# Mutating a minibinder against 3-oxoacyl-ACP reductase

The target was 3-oxoacyl-ACP reductase from Eubacteriales.

Target sequence: MNGKLEGKVVIVTGAAKGIGYALARGCCSEGAAVVLCDVDMESLQKAVSDLKKDDFVCEGKRLDVTVEKDIRAVFSDVFQTYGHIDGLINNAGIASKVGFLESTLSDFEKVIRVNLMSVYLCSREAASYMTEQRKGSIVNIASVAAHNGGGLMGTSLYAASKGAVISFSKGIARELAPFGVRVNSIAPASIDTPMTTVGRNPAEYAATIKKIPLGRRGKPEEVVGPAVLLLSDESSFMVGVTLDVNGGVYMY

Starting minibinder: SERRGVIVYRDKSGRQQVVPLSPEQFARWEADMERAYAALDPSKDPEEAVREAQAHFSPETQELLNAIWAEELPDGYFEYYSEDEL

All structures and binding outcomes here were computed, and none was measured.

## Round 1: p.Tyr37Phe, p.Leu40Tyr and p.Glu72Arg

These mutations scored about level with the starting design, which remained the incumbent. In the binder's first helix, Phe37 kept tyrosine's contacts with target Asp192, Thr193, Pro194 and Thr197 and added Val198. In the following loop, Tyr40 traded leucine's contact with target Val198 for Thr197 and Tyr205, hydrogen bonding to the latter. Binder Arg72 replaced a like charge near target Glu204 with a salt bridge. The contacts did not explain why this plausible chemistry brought no net gain.

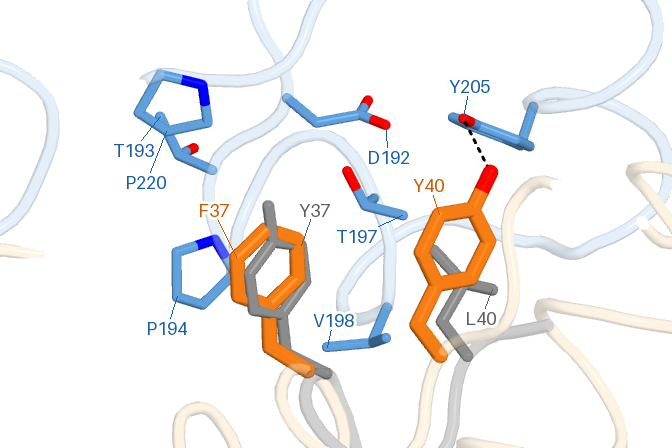
Mutations p.Tyr37Phe and p.Leu40Tyr near target Pro194, Thr197 and Tyr205, with old side chains gray, new ones orange and target residues blue. The close-ups each come from a single predicted structure, whose polar contacts are dashed; the text counts only contacts that most of the models share.

## Round 2: p.Leu40Tyr and p.Phe78Met

This pair was predicted to boost binding, and the variant became the incumbent. Binder Tyr40 again reached target Thr197 and hydrogen bonded to Tyr205, this time keeping Val198 too. On the binder's third strand, Phe78 had only grazed target Gly199 and Arg200, whereas Met78 settled against Met195. Binder Trp69 also gained a hydrogen bond to the backbone of target Gly199. A flexible methionine may have suited its hydrophobic neighbor, though neither mutation was tested alone.

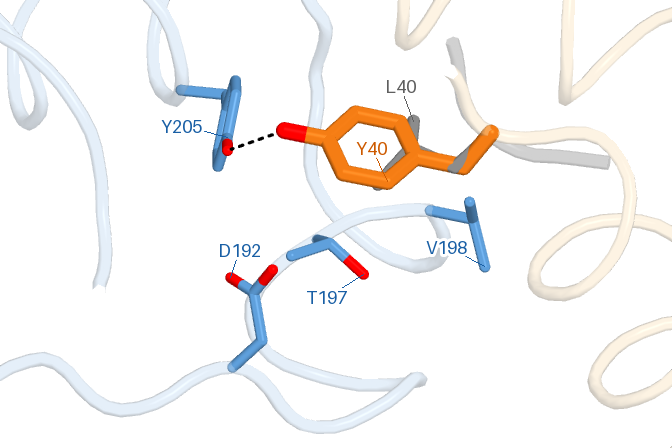
Mutation p.Leu40Tyr beside target Thr197, Val198 and Tyr205.

## Round 3: p.Gly14Arg and p.Trp69Ser

The variant scored below the incumbent and was dropped. Trp69, in the binder's third helix, had lain along target Gly199 through Pro202. Serine kept neither that packing nor the backbone hydrogen bond, and the binder shifted. Binder position 14, on the second strand, made no lasting contact before or after, so losing the broad indole ring was the likelier cause.

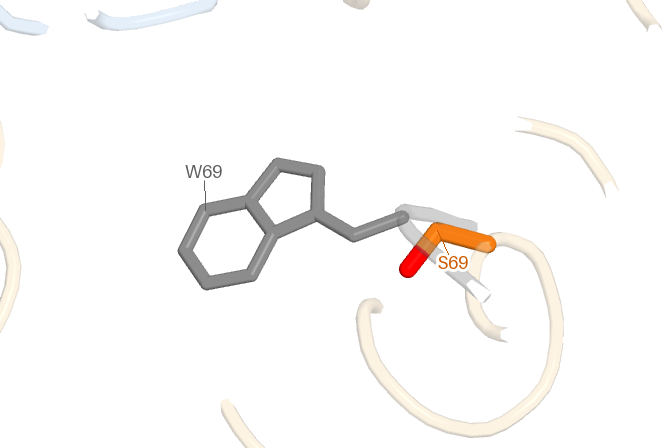
Mutation p.Trp69Ser, with the old binder laid onto the new pose and no target residue close enough to draw.

## Round 4: p.Pro46Tyr, p.Trp69Asp and p.Tyr77Asp

Together these were predicted to diminish binding sharply, and none was kept. In the incumbent, Pro46 of the second helix had rested on target Tyr205, Ala206 and Ile209, Trp69 had covered the target's Gly199 region, and loop residue Tyr77 had brushed target Lys97. The variant could not be placed reliably, leaving its contacts unknown. Removing the tryptophan again probably contributed.

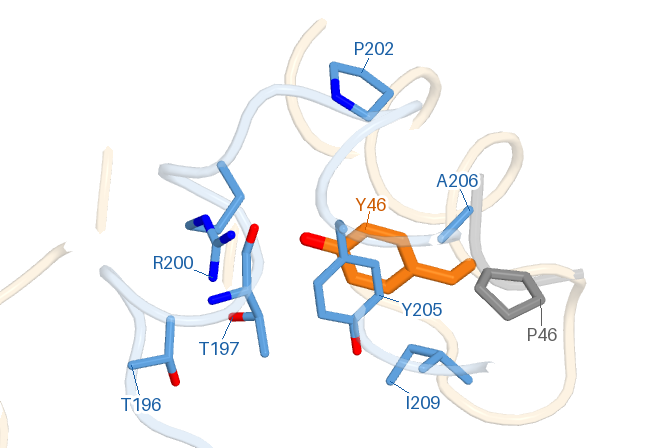
Mutation p.Pro46Tyr, with the variant laid onto the earlier pose near target Tyr205, Ala206 and Ile209.

## Round 5: p.Arg15Met, p.Tyr37Phe and p.Tyr77Arg

This combination scored far below the incumbent and was discarded. Again, no trustworthy pose emerged. Binder Arg15, on the second strand, had made no stable target contact, and Phe37 had preserved its packing in round 1. Repulsion between binder Arg77 and target Lys97 was one possible cause, but there were no contacts to confirm it.

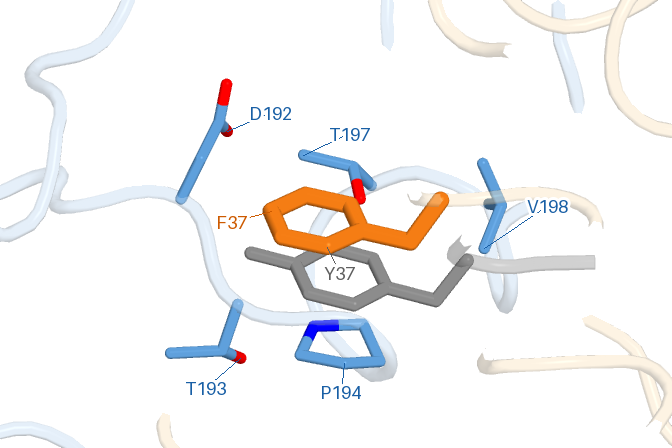
Mutation p.Tyr37Phe with target Asp192, Pro194 and Val198.

## Round 6: p.Pro46Tyr and p.Leu73Phe

Predicted binding diminished with this pair, so the incumbent stayed. Binder Tyr46 retained target Tyr205 and Ile209 and hydrogen bonded to the Thr197 backbone, but left Ala206. In a binder loop, Phe73 found target Leu152 where leucine had no steady partner. Meanwhile, binder Tyr40 lost its hydrogen bond to target Tyr205, and binder Val50 and Gln54 came off target Tyr205 and Pro202, respectively. The added bulk may have disturbed neighbors that already fitted well.

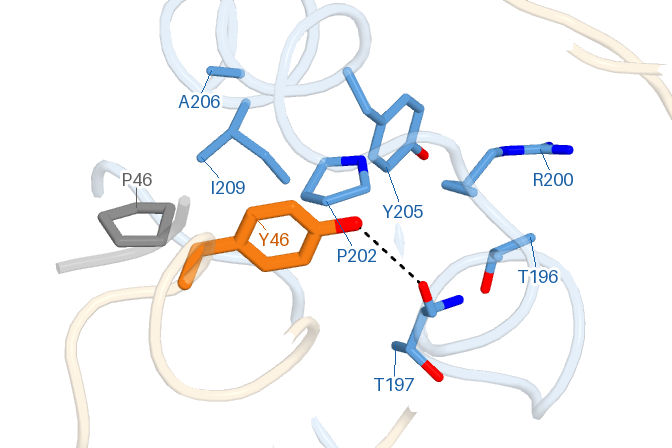
Mutation p.Pro46Tyr among target Thr197, Tyr205 and Ile209.

## Round 7: p.Tyr37Glu and p.Phe57Val

These two scored below the incumbent and were not carried forward. Binder Tyr37 had spanned target Asp192, Thr193, Pro194, Thr197 and Val198, while glutamate reached only Pro194. Shrinking binder loop residue Phe57 to valine removed its contact with target Val198. Both mutations took aromatic surface from the same patch, and either could have been costly.

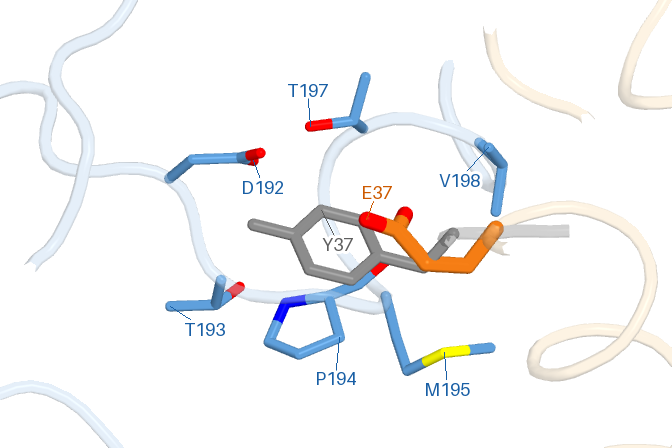
Mutation p.Tyr37Glu opposite target Asp192, Pro194 and Thr197.

## Round 8: p.Arg10Glu and p.Tyr37Glu

The pair was predicted to diminish binding greatly and was rejected. Arg10, on the binder's first strand, had made a salt bridge with target Glu102 and a hydrogen bond to the Lys97 backbone, and glutamate kept neither. Binder Glu37 touched only target Pro194 and Met195. The pose moved, and binder Met33 and Trp69 lost target Gly199. Both Glu37 variants had now fared poorly, suggesting that a carboxylate was a poor substitute for a ring near target Asp192.

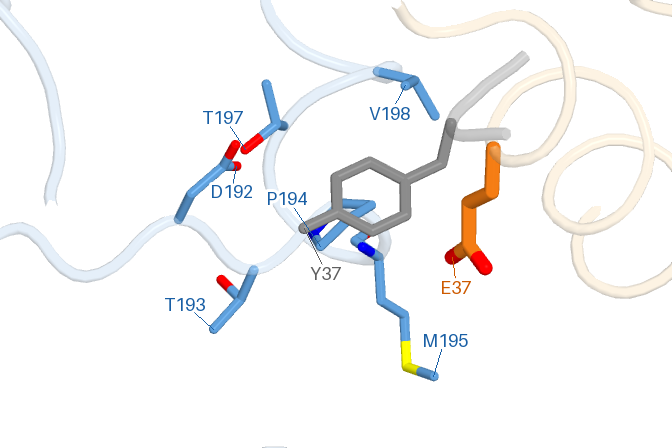
Mutation p.Tyr37Glu near target Asp192, Pro194 and Met195.

## Round 9: p.Met33His, p.Ala53Leu and p.Tyr81Glu

Scoring far below the incumbent, this variant was also set aside. In the binder's first helix, Met33 had contacted target Met195 and Gly199, but histidine leaned on Val198 instead. Binder Leu53, in the second helix, pressed on that same valine, which alanine had hardly reached. Glu81 on the binder's third strand merely skimmed target Ala95. Crowding around the valine might explain why binder Gln54 lost its hydrogen bonds to the target backbone at Val198 and Arg200.

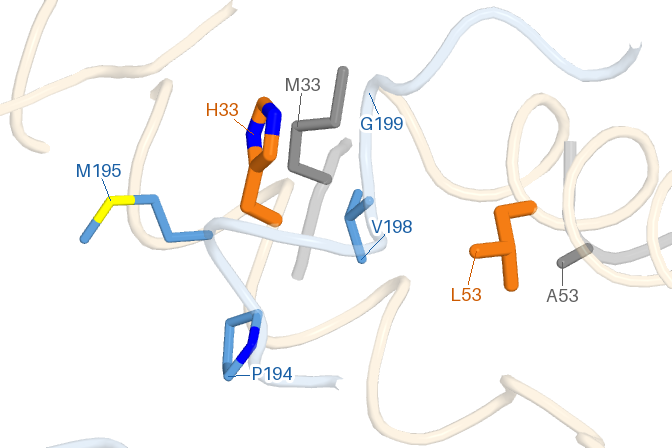
Mutations p.Met33His and p.Ala53Leu around target Met195, Val198 and Gly199.

## Round 10: p.Arg10Glu and p.Tyr77Glu

This variant scored above the incumbent and replaced it. Binder Glu77 formed a salt bridge with target Lys97, which tyrosine had scarcely touched. Binder Glu10 gave up arginine's polar contacts but packed against the same lysine. Elsewhere, binder Arg3 gained a salt bridge to target Asp40, and binder Ser1 a hydrogen bond to target Glu42.

Negative charge near the lysine plausibly helped. It was no guarantee, however, since Glu10 in round 8 and Asp77 in round 4 had appeared in much poorer variants, both of which also lost a well-packed aromatic residue.

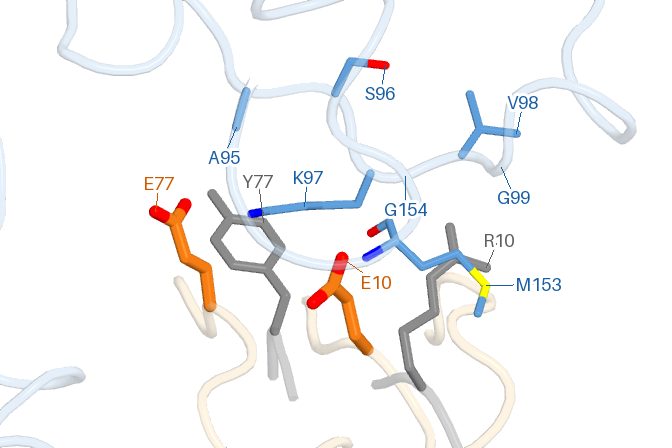
Mutations p.Arg10Glu and p.Tyr77Glu near target Lys97, Val98 and Met153.

## Round 11: p.Glu47Gly, p.Pro74Ala and p.Leu86Phe

These mutations were predicted to diminish binding and were dropped. Binder Glu47 had packed against target Pro202 and Ala203, whereas glycine kept only a faint touch on Pro202 and may have loosened the binder's second helix. Binder loop position 74 stayed marginally in contact with target Glu204. At the binder's C terminus, Phe86 lay against target Lys97 in place of leucine's backbone hydrogen bond to Lys110, and binder Glu77 lost its packing against target Lys97.

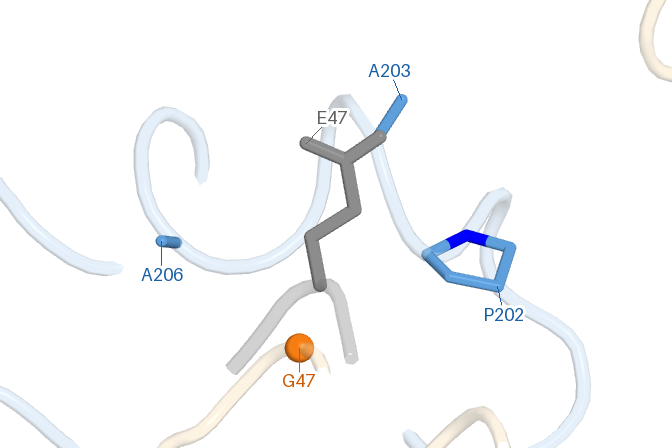
Mutation p.Glu47Gly beside target Pro202, Ala203 and Ala206.

## Round 12: p.Tyr40Trp and p.Glu77Met

The incumbent scored above this variant and held its place. Binder Trp40 contacted target Asp192, Thr197 and Val198 but lost tyrosine's packing and hydrogen bond with Tyr205. Binder Met77 still lay against target Lys97 but could not form a salt bridge. Each mutation removed a specific polar interaction, which packing alone apparently did not replace.

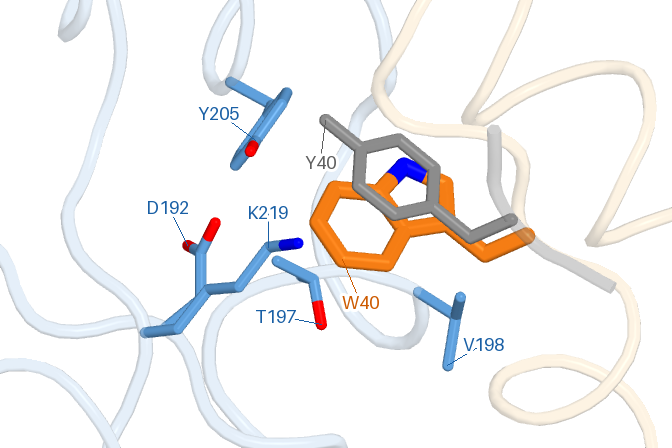
Mutation p.Tyr40Trp with target Asp192, Val198 and Tyr205.

## Round 13: p.Met78Phe and p.Ser82Asn

Binding was predicted to diminish, and neither mutation was retained. The restored binder Phe78 touched target Gly199 and Arg200 as well as methionine's partner, Met195. On the same strand, Asn82 lost serine's hydrogen bond to target Asp40, while binder Ser1 and Arg3 let go of target Glu42. Those polar losses may have outweighed the wider packing.

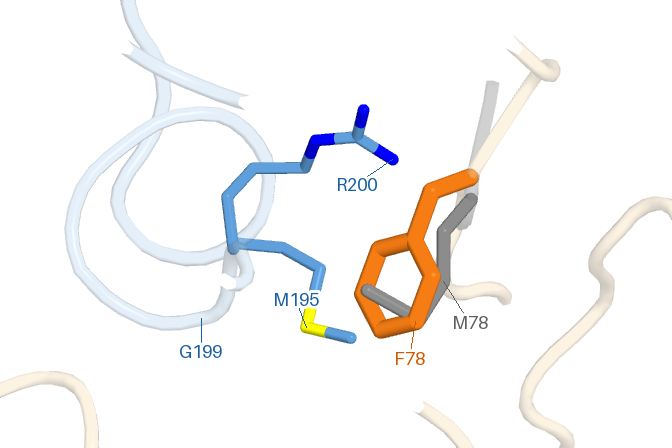
Mutation p.Met78Phe near target Met195, Gly199 and Arg200, with the old binder laid onto the new pose.

## Round 14: p.Arg3Asn and p.Glu72Trp

This pair scored far below the incumbent and was discarded. Arg3, in the binder's N-terminal loop, had formed salt bridges with target Asp40 and Glu42, while the shorter, neutral asparagine only grazed Glu42. Binder Trp72 made fuller contact with target Arg200 than glutamate had, but binder Glu77 lost its salt bridge to target Lys97. Losing charge pairs at separate sites was a likely explanation.

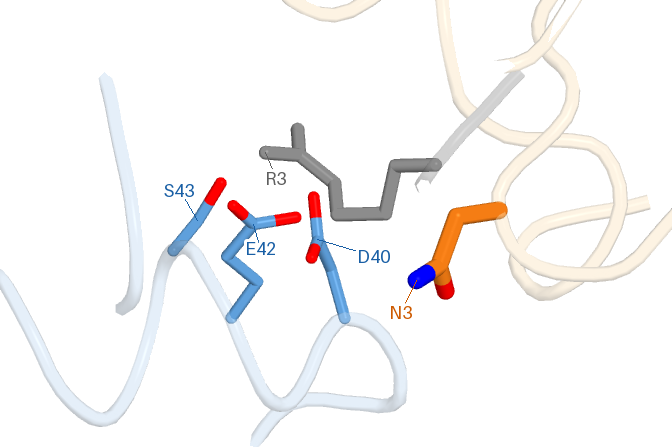
Mutation p.Arg3Asn facing target Asp40, Glu42 and Ser43.

## Round 15: p.Tyr37Phe, p.Glu72Arg and p.Asp75Gly

These three were predicted to boost binding, and all were kept. Binder Phe37 held target Asp192, Pro194 and Thr197 and added Thr193. Binder Arg72 swapped a glancing contact with target Arg200 for a salt bridge to Glu204. In the same loop, Gly75 surrendered aspartate's bonds to target Thr208 and Lys211 and hydrogen bonded to Glu204 through its own backbone. Because Phe37 and Arg72 had brought no net gain in round 1, the benefit may have depended on glycine's flexibility or on mutations accepted since.

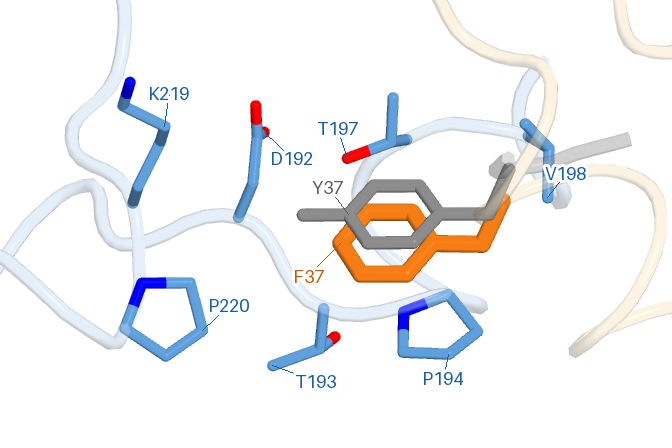
Mutation p.Tyr37Phe against target Asp192, Thr193, Pro194 and Thr197.

## The resulting design

The round 15 variant was the best overall, scoring far above the start with a confidently predicted interface. It carried p.Arg10Glu, p.Tyr37Phe, p.Leu40Tyr, p.Glu72Arg, p.Asp75Gly, p.Tyr77Glu and p.Phe78Met.

Final sequence: SERRGVIVYEDKSGRQQVVPLSPEQFARWEADMERAFAAYDPSKDPEEAVREAQAHFSPETQELLNAIWAERLPGGEMEYYSEDEL

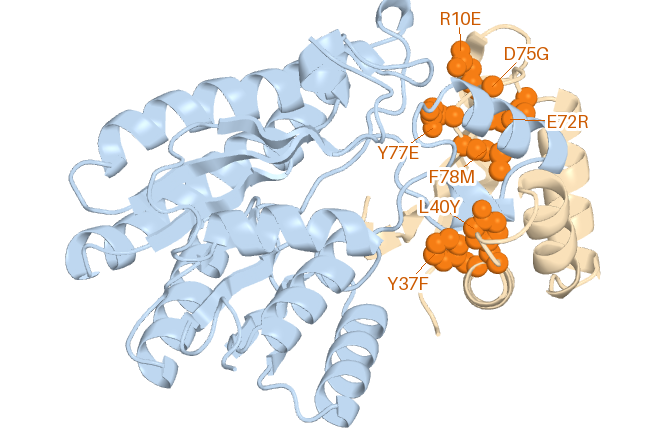
The whole final complex, with the target pale blue, the binder pale orange and side chains that differ from the start as orange spheres.

## What this target wanted from a binder

The predictions favored close packing along target Asp192 to Ile209. On the binder, that meant aromatic rings at 37 and 57, a hydrogen-bonding tyrosine at 40, tryptophan at 69 and methionines at 33 and 78. Compact binder residues at 46 and 53 appeared to leave room for Tyr40 and Gln54 to make their hydrogen bonds.

Around that core, the predictions favored complementary charges: binder Arg3 for target Asp40 and Glu42, and binder Arg72, alongside Gly75, for target Glu204. Binder Glu77 paired first with target Lys97 and finally with Arg200.

Variants scored lower when they replaced core aromatics with small or acidic residues, added bulk at binder positions 40, 46 or 53, or removed the charge at 3 or 77. Since every round combined mutations, these preferences remained inferences about individual positions.